# Stepwise mutation of a nanobody against a DUF5615 domain-containing protein

The starting design was a 124-residue nanobody (VHH) set against a DUF5615 domain-containing protein from Actinomycetota.

Target sequence: MKLALDHHYSRRIAEQLRELGHDVVAAVEVGWETMEDTDVLDRCRDEGRALLTNNVADFALIARRWQESGQEHLGIVFTSDSSMPRTMDTIGRYVEVLDDLMSQYPGRLAFAGRVHWLNG

Starting design: QVQLQESGGGLVQAGGSLRLSCTTSGFTSNALFDSWFRQAPGEEREFVGEIIIRGPYTRYADSVKGRFTISRDNAKNTFYLQMNSLKTEDTAVYYCARGGPGVGPDNVDQYDPWGQGTQVTVSS

Folding the sequences together gives this model.
């Protein structure tokens, strides 16, 4: 899969995953940090990317609206701060867990229309 | 696998209150919503309300809005239905259910798993 990290994640996660051979961008690298949530998901779809986010409420409702209207995103990966804290100390954990996930699901459409909870 | 188990049903007078619990065990990577439904004899299951797994969002059917509240205790793996100002038309078997992003009031068949149900009877 290709992945985009929400603006709340460190660009260092994307950099390290690219070093491992994955196609990953961080929102802060590509100027998405000021976009509305629906526009972020649209852009991810247009670029062939799943989205990593901790904004569960907003993206859950967007995903439901897309399914109701017959639109399909390419996957949404959720984290919570309780299971996957977003700190400098956890960058390596994010890289490890995401490397495993992306290696298990290399296809562009592997997560199409699906959500996935990432646990540490 | 994931299992849901309701408790807290019973007999209550109209105007009274009752709190239902749904204990969840296991984890589903594609799950997004925990929901309450109810079914009166001879009726279809009716959506009551929902709460996002690991988030604060809730939504309620119009018939219960303002009277019922859904909450969650993550430490106990339990979510609740607090029912206030109960009416005789709230009498039903209440079910909890879990589902992914495609679930909603109009696609009951998409929920998996379901609890076994708990009877709530509101007397006049």
């Amino acid at each position: 899969m290709k992945l985009a990290l929400d603006h709340h994640y460190s660009r260092r996660i994307a950099e390290q995953l690219r070093e491992l051979g994955h196609d990953v961008v961080a929102a802060v690298e590509v100027g998405w940090e000021t976009m509305e949530d629906t526009d972020v998901l649209d852009r991810c779809r247009d670029e062939g990317r799943a989205l990593l986010t901790n904004n569960v409420a907003d993206f859950a409702l967007i995903a439901r609206r897309w399914q109701e209207s017959g639109q399909e995103h390419l996957g949404i990966v959720f984290t919570s701060d309780s299971s996957m804290p977003r700190t400098m100390d956890t960058i390596g954990r994010y890289v490890e867990v995401l490397d495993d996930l992306m290696s298990q699901y290399p296809g562009r459409l592997a997560f199409a229309g699906r959500v996935h909870w990432l646990n540490g | 696998q994931v299992q849901l188990q309701e408790s807290g049903g019973g007999l209550v007078q109209a105007g009274g209150s009752l709190r239902l619990s749904c204990t969840t065990s296991g984890f589903t990577s594609n799950a997004l919503f925990d929901s309450w439904f109810r079914q009166a004899p001879g009726e279809e299951r009716e959506f009551v309300g929902e709460i996002i797994i690991r988030g604060p969002y809730t939504r309620y059917a119009d018939s219960v809005k303002g009277r019922f509240t859904i909450s969650r205790d993550n430490a106990k793996n339990t979510f609740y239905l607090q029912m206030n100002s109960l009416k005789t038309e709230d009498t039903a078997v209440y079910y909890c259910a879990r589902g992914g992003p495609g679930v909603g009031p109009d696609n009951v068949d998409q929920y998996d798993p379901w609890g076994q149900g708990t009877q709530v009877t509101v007397s006049s």

All structures and outcomes described here were computed, not measured. Numbering runs sequentially along each chain rather than by an antibody scheme, and residues belong to the binder unless marked as the target's.

All three binding loops took part. In CDR1, N30 and A31 hydrogen-bonded to target strand residues V115 and W117, while L32 rested on target A60, F78 and V115. CDR2 lay along a helical face, where E50 formed a salt bridge with target R64. The CDR3 backbone hydrogen-bonded to target R64 and Q67. Each variant was compared with the parent sequence, meaning the best design up to that point.

## 1. N30D+V103W

Upon N30D+V103W, the complex was predicted to form less readily. N30 had hydrogen-bonded to the backbone of target V115, and the V103 backbone to target R64. The variant could not be placed reliably, so the effects of added charge and added bulk remained unresolved.

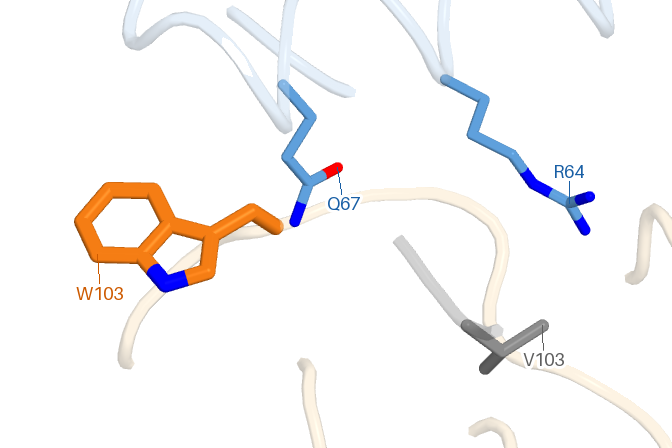
V103W laid onto the parent's pose near target R64 and Q67, with the old side chain gray, the new one orange and target residues blue. In every panel, a dashed line is a polar contact in that particular model; the description keeps to bonds found in a majority of the models.

## 2. I52E+R54K

I52E+R54K had lower predicted affinity than the parent sequence. In CDR2, I52 had covered target V56, A57 and A60, and R54 had leaned on target W117. No dependable complex emerged, although a carboxylate would plausibly suit that nonpolar patch poorly.

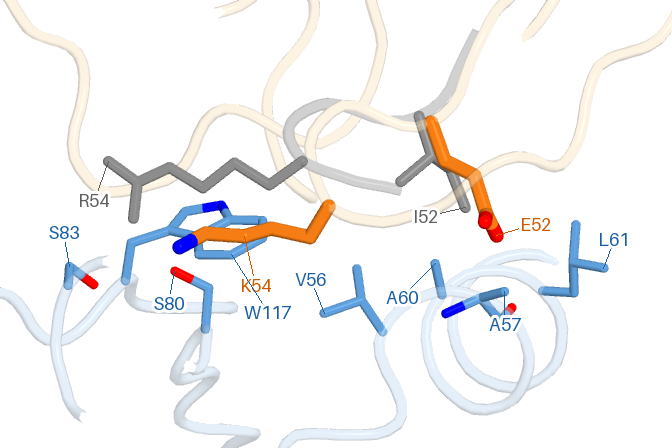
I52E+R54K laid onto the parent's pose near target V56, A57, A60 and W117.

## 3. R54H

With R54H, the binder was expected to bind more readily, and the mutation was carried forward. Histidine kept the contact with target W117 and also reached target V56, suggesting that a compact ring fitted better than a long, charged chain. The gain came despite loss of the N30 bond to target V115.

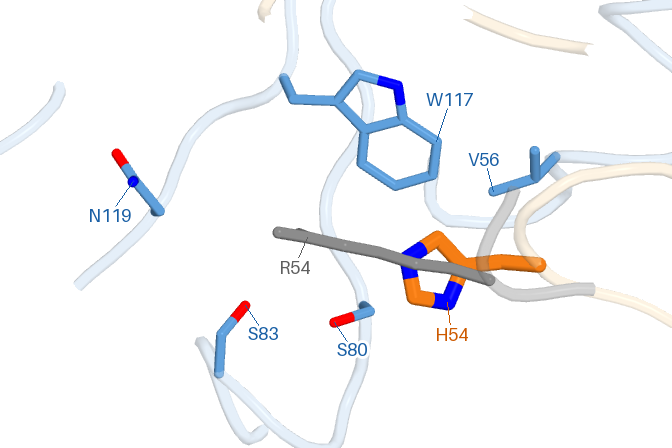
R54H beside target V56, W117 and N119.

## 4. S29D+P101S

S29D+P101S likely intensified engagement in the model, and both mutations were kept. D29 retained serine's backbone pairing with target W117 and added a hydrogen bond to target H116. S101 stayed against target A63, trading proline's contact with target V115 for a hydrogen bond to target Q67. Either new polar contact could have helped.

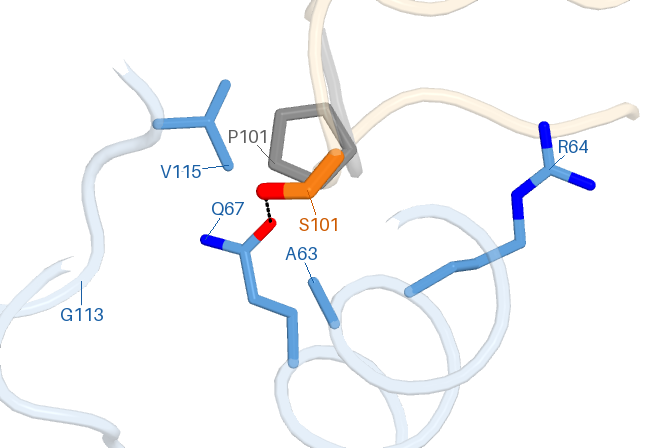
P101S among target A63, Q67 and V115.

## 5. F27Y+D29E+L32D+I52W

F27Y+D29E+L32D+I52W was predicted to be strongly affinity-lowering. F27 had only grazed target N119, whereas D29 had bonded to the target strand and L32 and I52 had covered nonpolar surface. No reliable arrangement was found. Burying aspartate against target F78 or crowding the helix with tryptophan were plausible causes, neither tested alone.

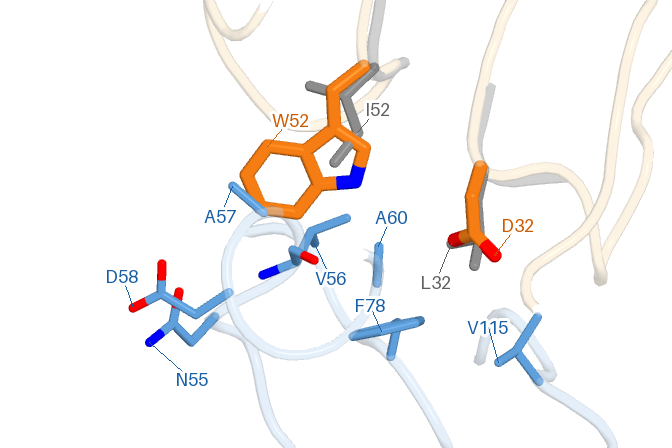
L32D+I52W laid onto the parent's pose near target V56, A60, F78 and V115.

## 6. S101E+V103I

Computationally, the binder carrying S101E+V103I bound far less favorably than the parent sequence. S101 had contacted target A63 and Q67, and the V103 backbone had bonded to target R64. The larger side chains may have displaced CDR3, but the variant's placement was too uncertain to tell.

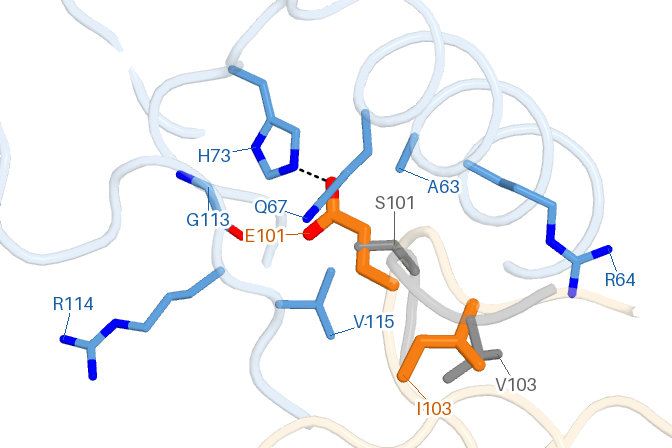
S101E+V103I near target A63, R64, Q67 and H73.

## 7. F33W+I52V

Upon F33W+I52V, the modelled complex formed more readily, and this variant became the parent sequence. W33 covered target A60, L61 and R64 as phenylalanine had, while the shorter V52 only brushed the helix.

Elsewhere, N30 regained its bond to target V115 and met target R114, and S101 bonded to target H73. D29 lost its backbone pairing, H54 left target V56 and S101 left target A63. The benefit may therefore have come from a resettling of the interface, attributable to neither mutation alone.

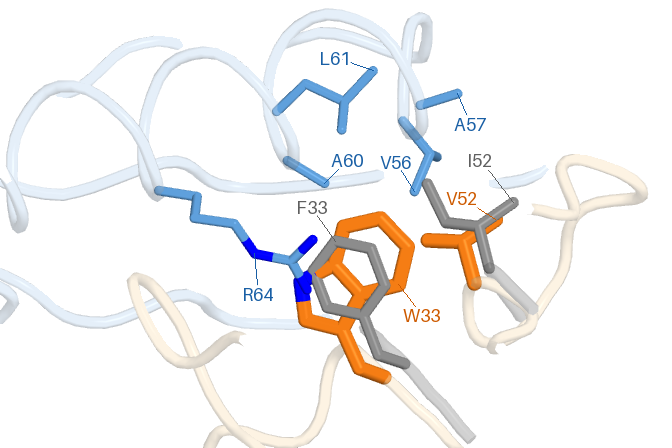
F33W+I52V against target V56, A60, L61 and R64.

## 8. G102I+N107Y

Predicted affinity for G102I+N107Y was far lower than for the parent sequence. Both CDR3 positions had made only glancing contacts; I102 now pressed on target Q67, while Y107 remained peripheral. F27 and D29 gained contacts, but N30 lost target R114 and V115, and S101 lost target H73, apparently a poor exchange.

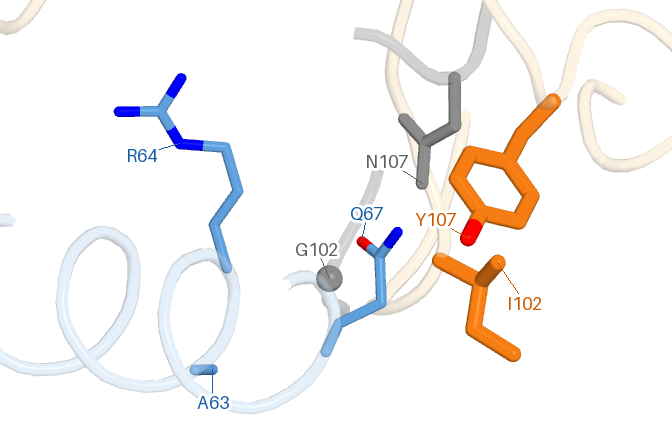
G102I+N107Y near target A63, R64 and Q67.

## 9. D29S

With D29S, the binder was predicted to bind less readily. In the parent sequence, D29 formed a salt bridge with target R114. Serine instead lay against target H116 and paired with the backbone of target W117, while the N30 contacts and the S101 bond to target H73 disappeared. Aspartate's charge probably helped hold the loops in position.

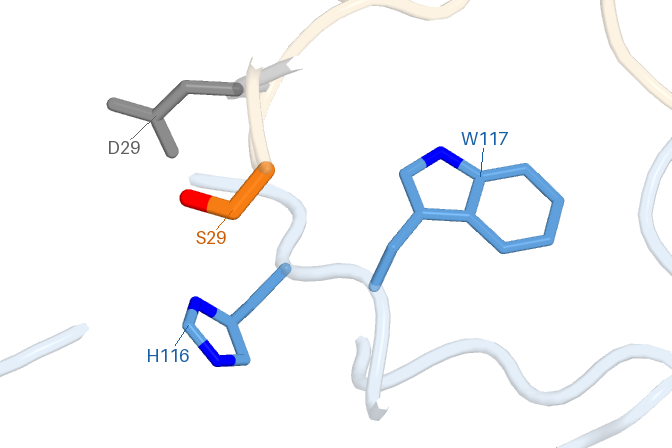
D29S beside target H116 and W117, with the parent laid onto the new pose.

## 10. L32F+G102L

Modelled engagement likely faded sharply with L32F+G102L. Leucine had fitted among target A60, F78 and V115, and glycine had skimmed the helix. Both replacements added volume where room may have been limited, although no trustworthy complex was available to confirm this.

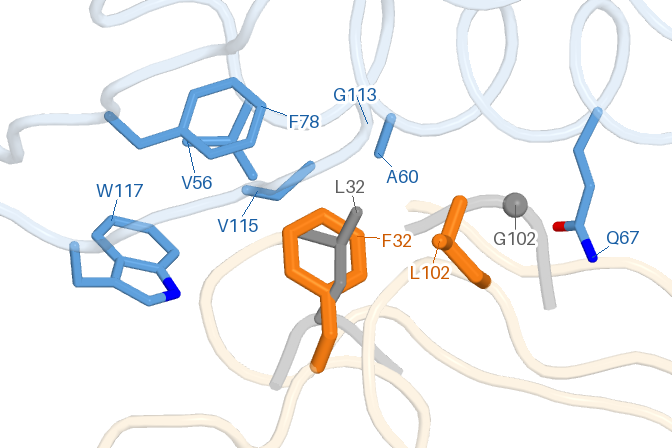
L32F+G102L near target A60, Q67, F78 and V115.

## 11. E50W+P105Q

The prediction classed E50W+P105Q as strongly affinity-lowering. E50 had paired with target R64, which P105 touched only lightly. The variant found no convincing placement. Because tryptophan cannot form a salt bridge, the lost charge pairing was a reasonable suspect, though removing proline could also have loosened CDR3.

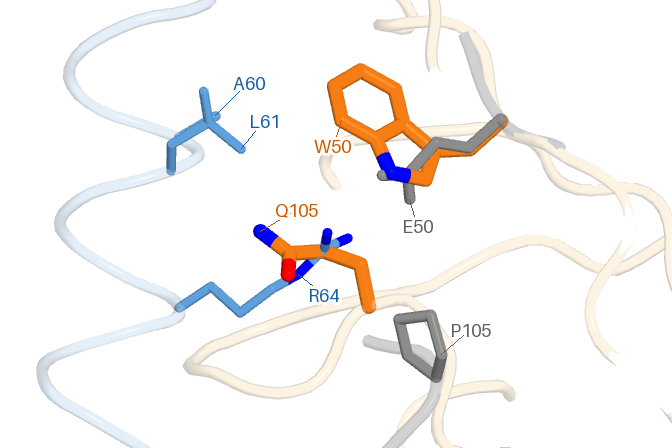
E50W+P105Q laid onto the parent's pose near target A60, L61 and R64.

## 12. N30I+W33E

In the computation, N30I+W33E bound far less favorably than the parent sequence. Isoleucine lacked the amide available to N30 for bonding to target V115, and glutamate removed the broad ring covering target A60, L61 and R64. Either loss might explain why no clear binding mode emerged.

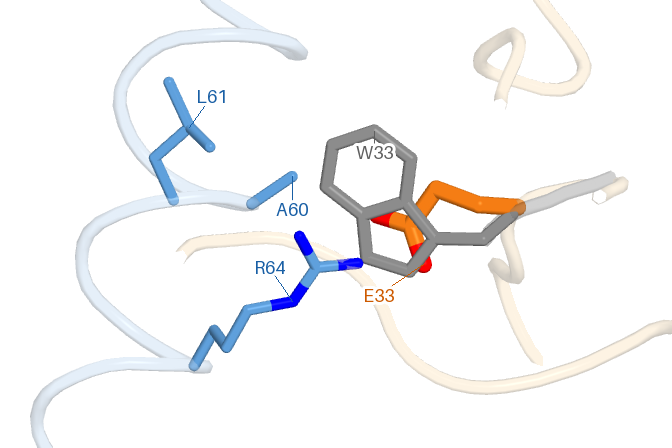
W33E laid onto the parent's pose against target A60, L61 and R64.

## 13. N30D+L32F+D106S+N107H

Upon N30D+L32F+D106S+N107H, the complex was predicted to form much less readily. D106S removed a negative charge near target E68, and N107 had scarcely reached target Q67. The changes at the closely engaged N30 and L32 seemed likelier causes, but the new contacts could not be established.

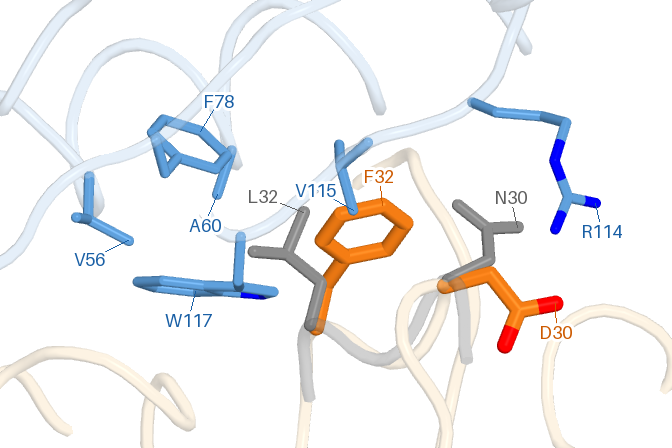
N30D+L32F laid onto the parent's pose near target F78, R114 and V115.

## 14. G102L

G102L had lower computed affinity than the parent sequence. Glycine had skimmed target A63, R64 and Q67; leucine met target G113 instead, and W33 lost contact with target L61. This isolated mutation suggested that glycine's small size or backbone freedom was worth more than an added contact.

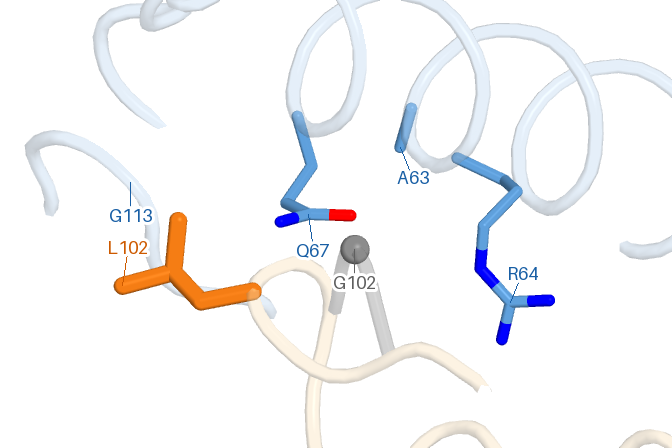
G102L near target A63, R64, Q67 and G113.

## 15. W33F+P105V

With W33F+P105V, the binder was expected to bind much less readily. The smaller ring kept target A60 and R64 but lost target L61, while position 105 remained marginal. N30 also left target R114, and S101 lost target H73. This was consistent with a preference for tryptophan, although the loss of proline may have contributed.

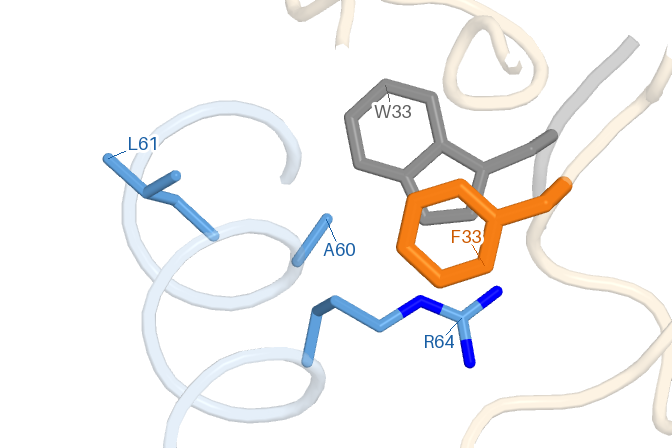
W33F against target A60, L61 and R64.

## 16. D29A+A31L

Engagement likely faded in the model of D29A+A31L. Alanine touched target H116 in place of the salt bridge to target R114, whereas L31 preserved the backbone bond to target W117. As with D29S, N30 left target R114 and S101 left target H73, pointing tentatively to the missing aspartate.

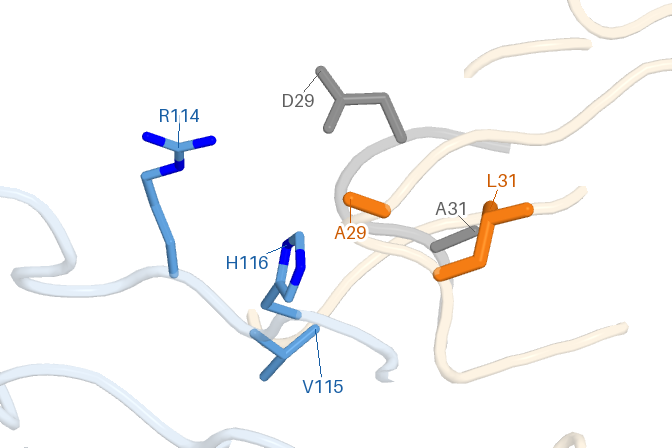
D29A+A31L beside target R114, V115 and H116.

## 17. A31Y+V52I+R59N+D106K

A31Y+V52I+R59N+D106K was predicted to be affinity-enhancing and became the parent sequence. Y31 kept the backbone bond to target W117, and the restored I52 settled onto target V56 and A57. R59N removed a positive charge near target R64, and D106K a negative one near target E68; neither new residue made a lasting contact. Reduced repulsion and fuller packing were both plausible contributors.

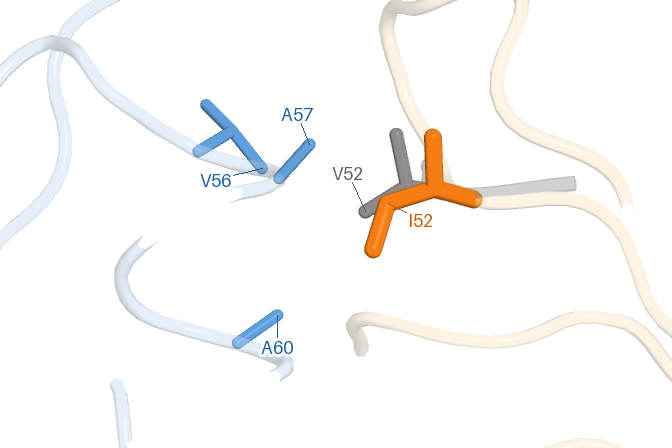
V52I against target V56, A57 and A60.

## 18. N30Q+P105A

Computationally, N30Q+P105A bound far less favorably than the parent sequence. Glutamine only grazed target R114 and V115, losing asparagine's hydrogen bond, while position 105 stayed peripheral. S101 shifted from target H73 and R114 to target V115. The longer amide may have overshot its partner, although P105A could not be excluded as a cause.

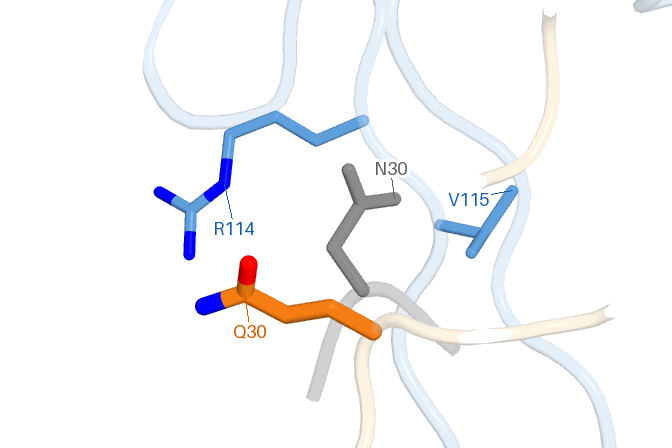
N30Q beside target R114 and V115.

## The final design and the target's preferences

Variant 17 was the best overall, differing from the start by S29D+A31Y+F33W+R54H+R59N+P101S+D106K. It was predicted to bind far better than the starting design, with moderate confidence in its interface.

Final design: QVQLQESGGGLVQAGGSLRLSCTTSGFTDNYLWDSWFRQAPGEEREFVGEIIIHGPYTNYADSVKGRFTISRDNAKNTFYLQMNSLKTEDTAVYYCARGGSGVGPKNVDQYDPWGQGTQVTVSS

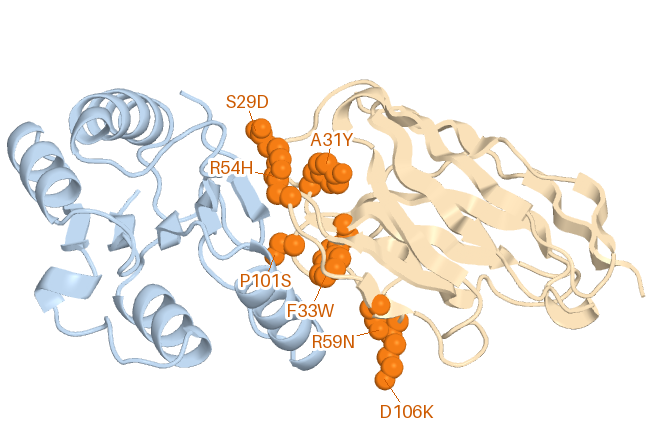
The final complex, with the target pale blue, the binder pale orange and side chains that differ from the start as orange spheres.

Along the target strand, the predictions favored asparagine at binder position 30, bonded to target V115, and a backbone bond from position 31 to target W117, against which I53 and H54 also rested. Single mutations supported histidine over arginine at 54 and aspartate over serine at 29, although D29 was not among the final design's main contacts.

On the target's helical face, they favored leucine at 32, tryptophan at 33, a branched aliphatic residue at 52 and an acid at 50 opposite target R64, with Y57 covering target L61. In CDR3 they favored a small polar residue at 101, glycine at 102 and a backbone bond from V103 to target R64.

The predictions argued against bulk at 102. Less certainly, because the mutations came in groups, they also disfavored acids at 32, 33 and 52, larger rings at 32 and 52, replacement of N30 or P105, and like charges facing target R64 and E68.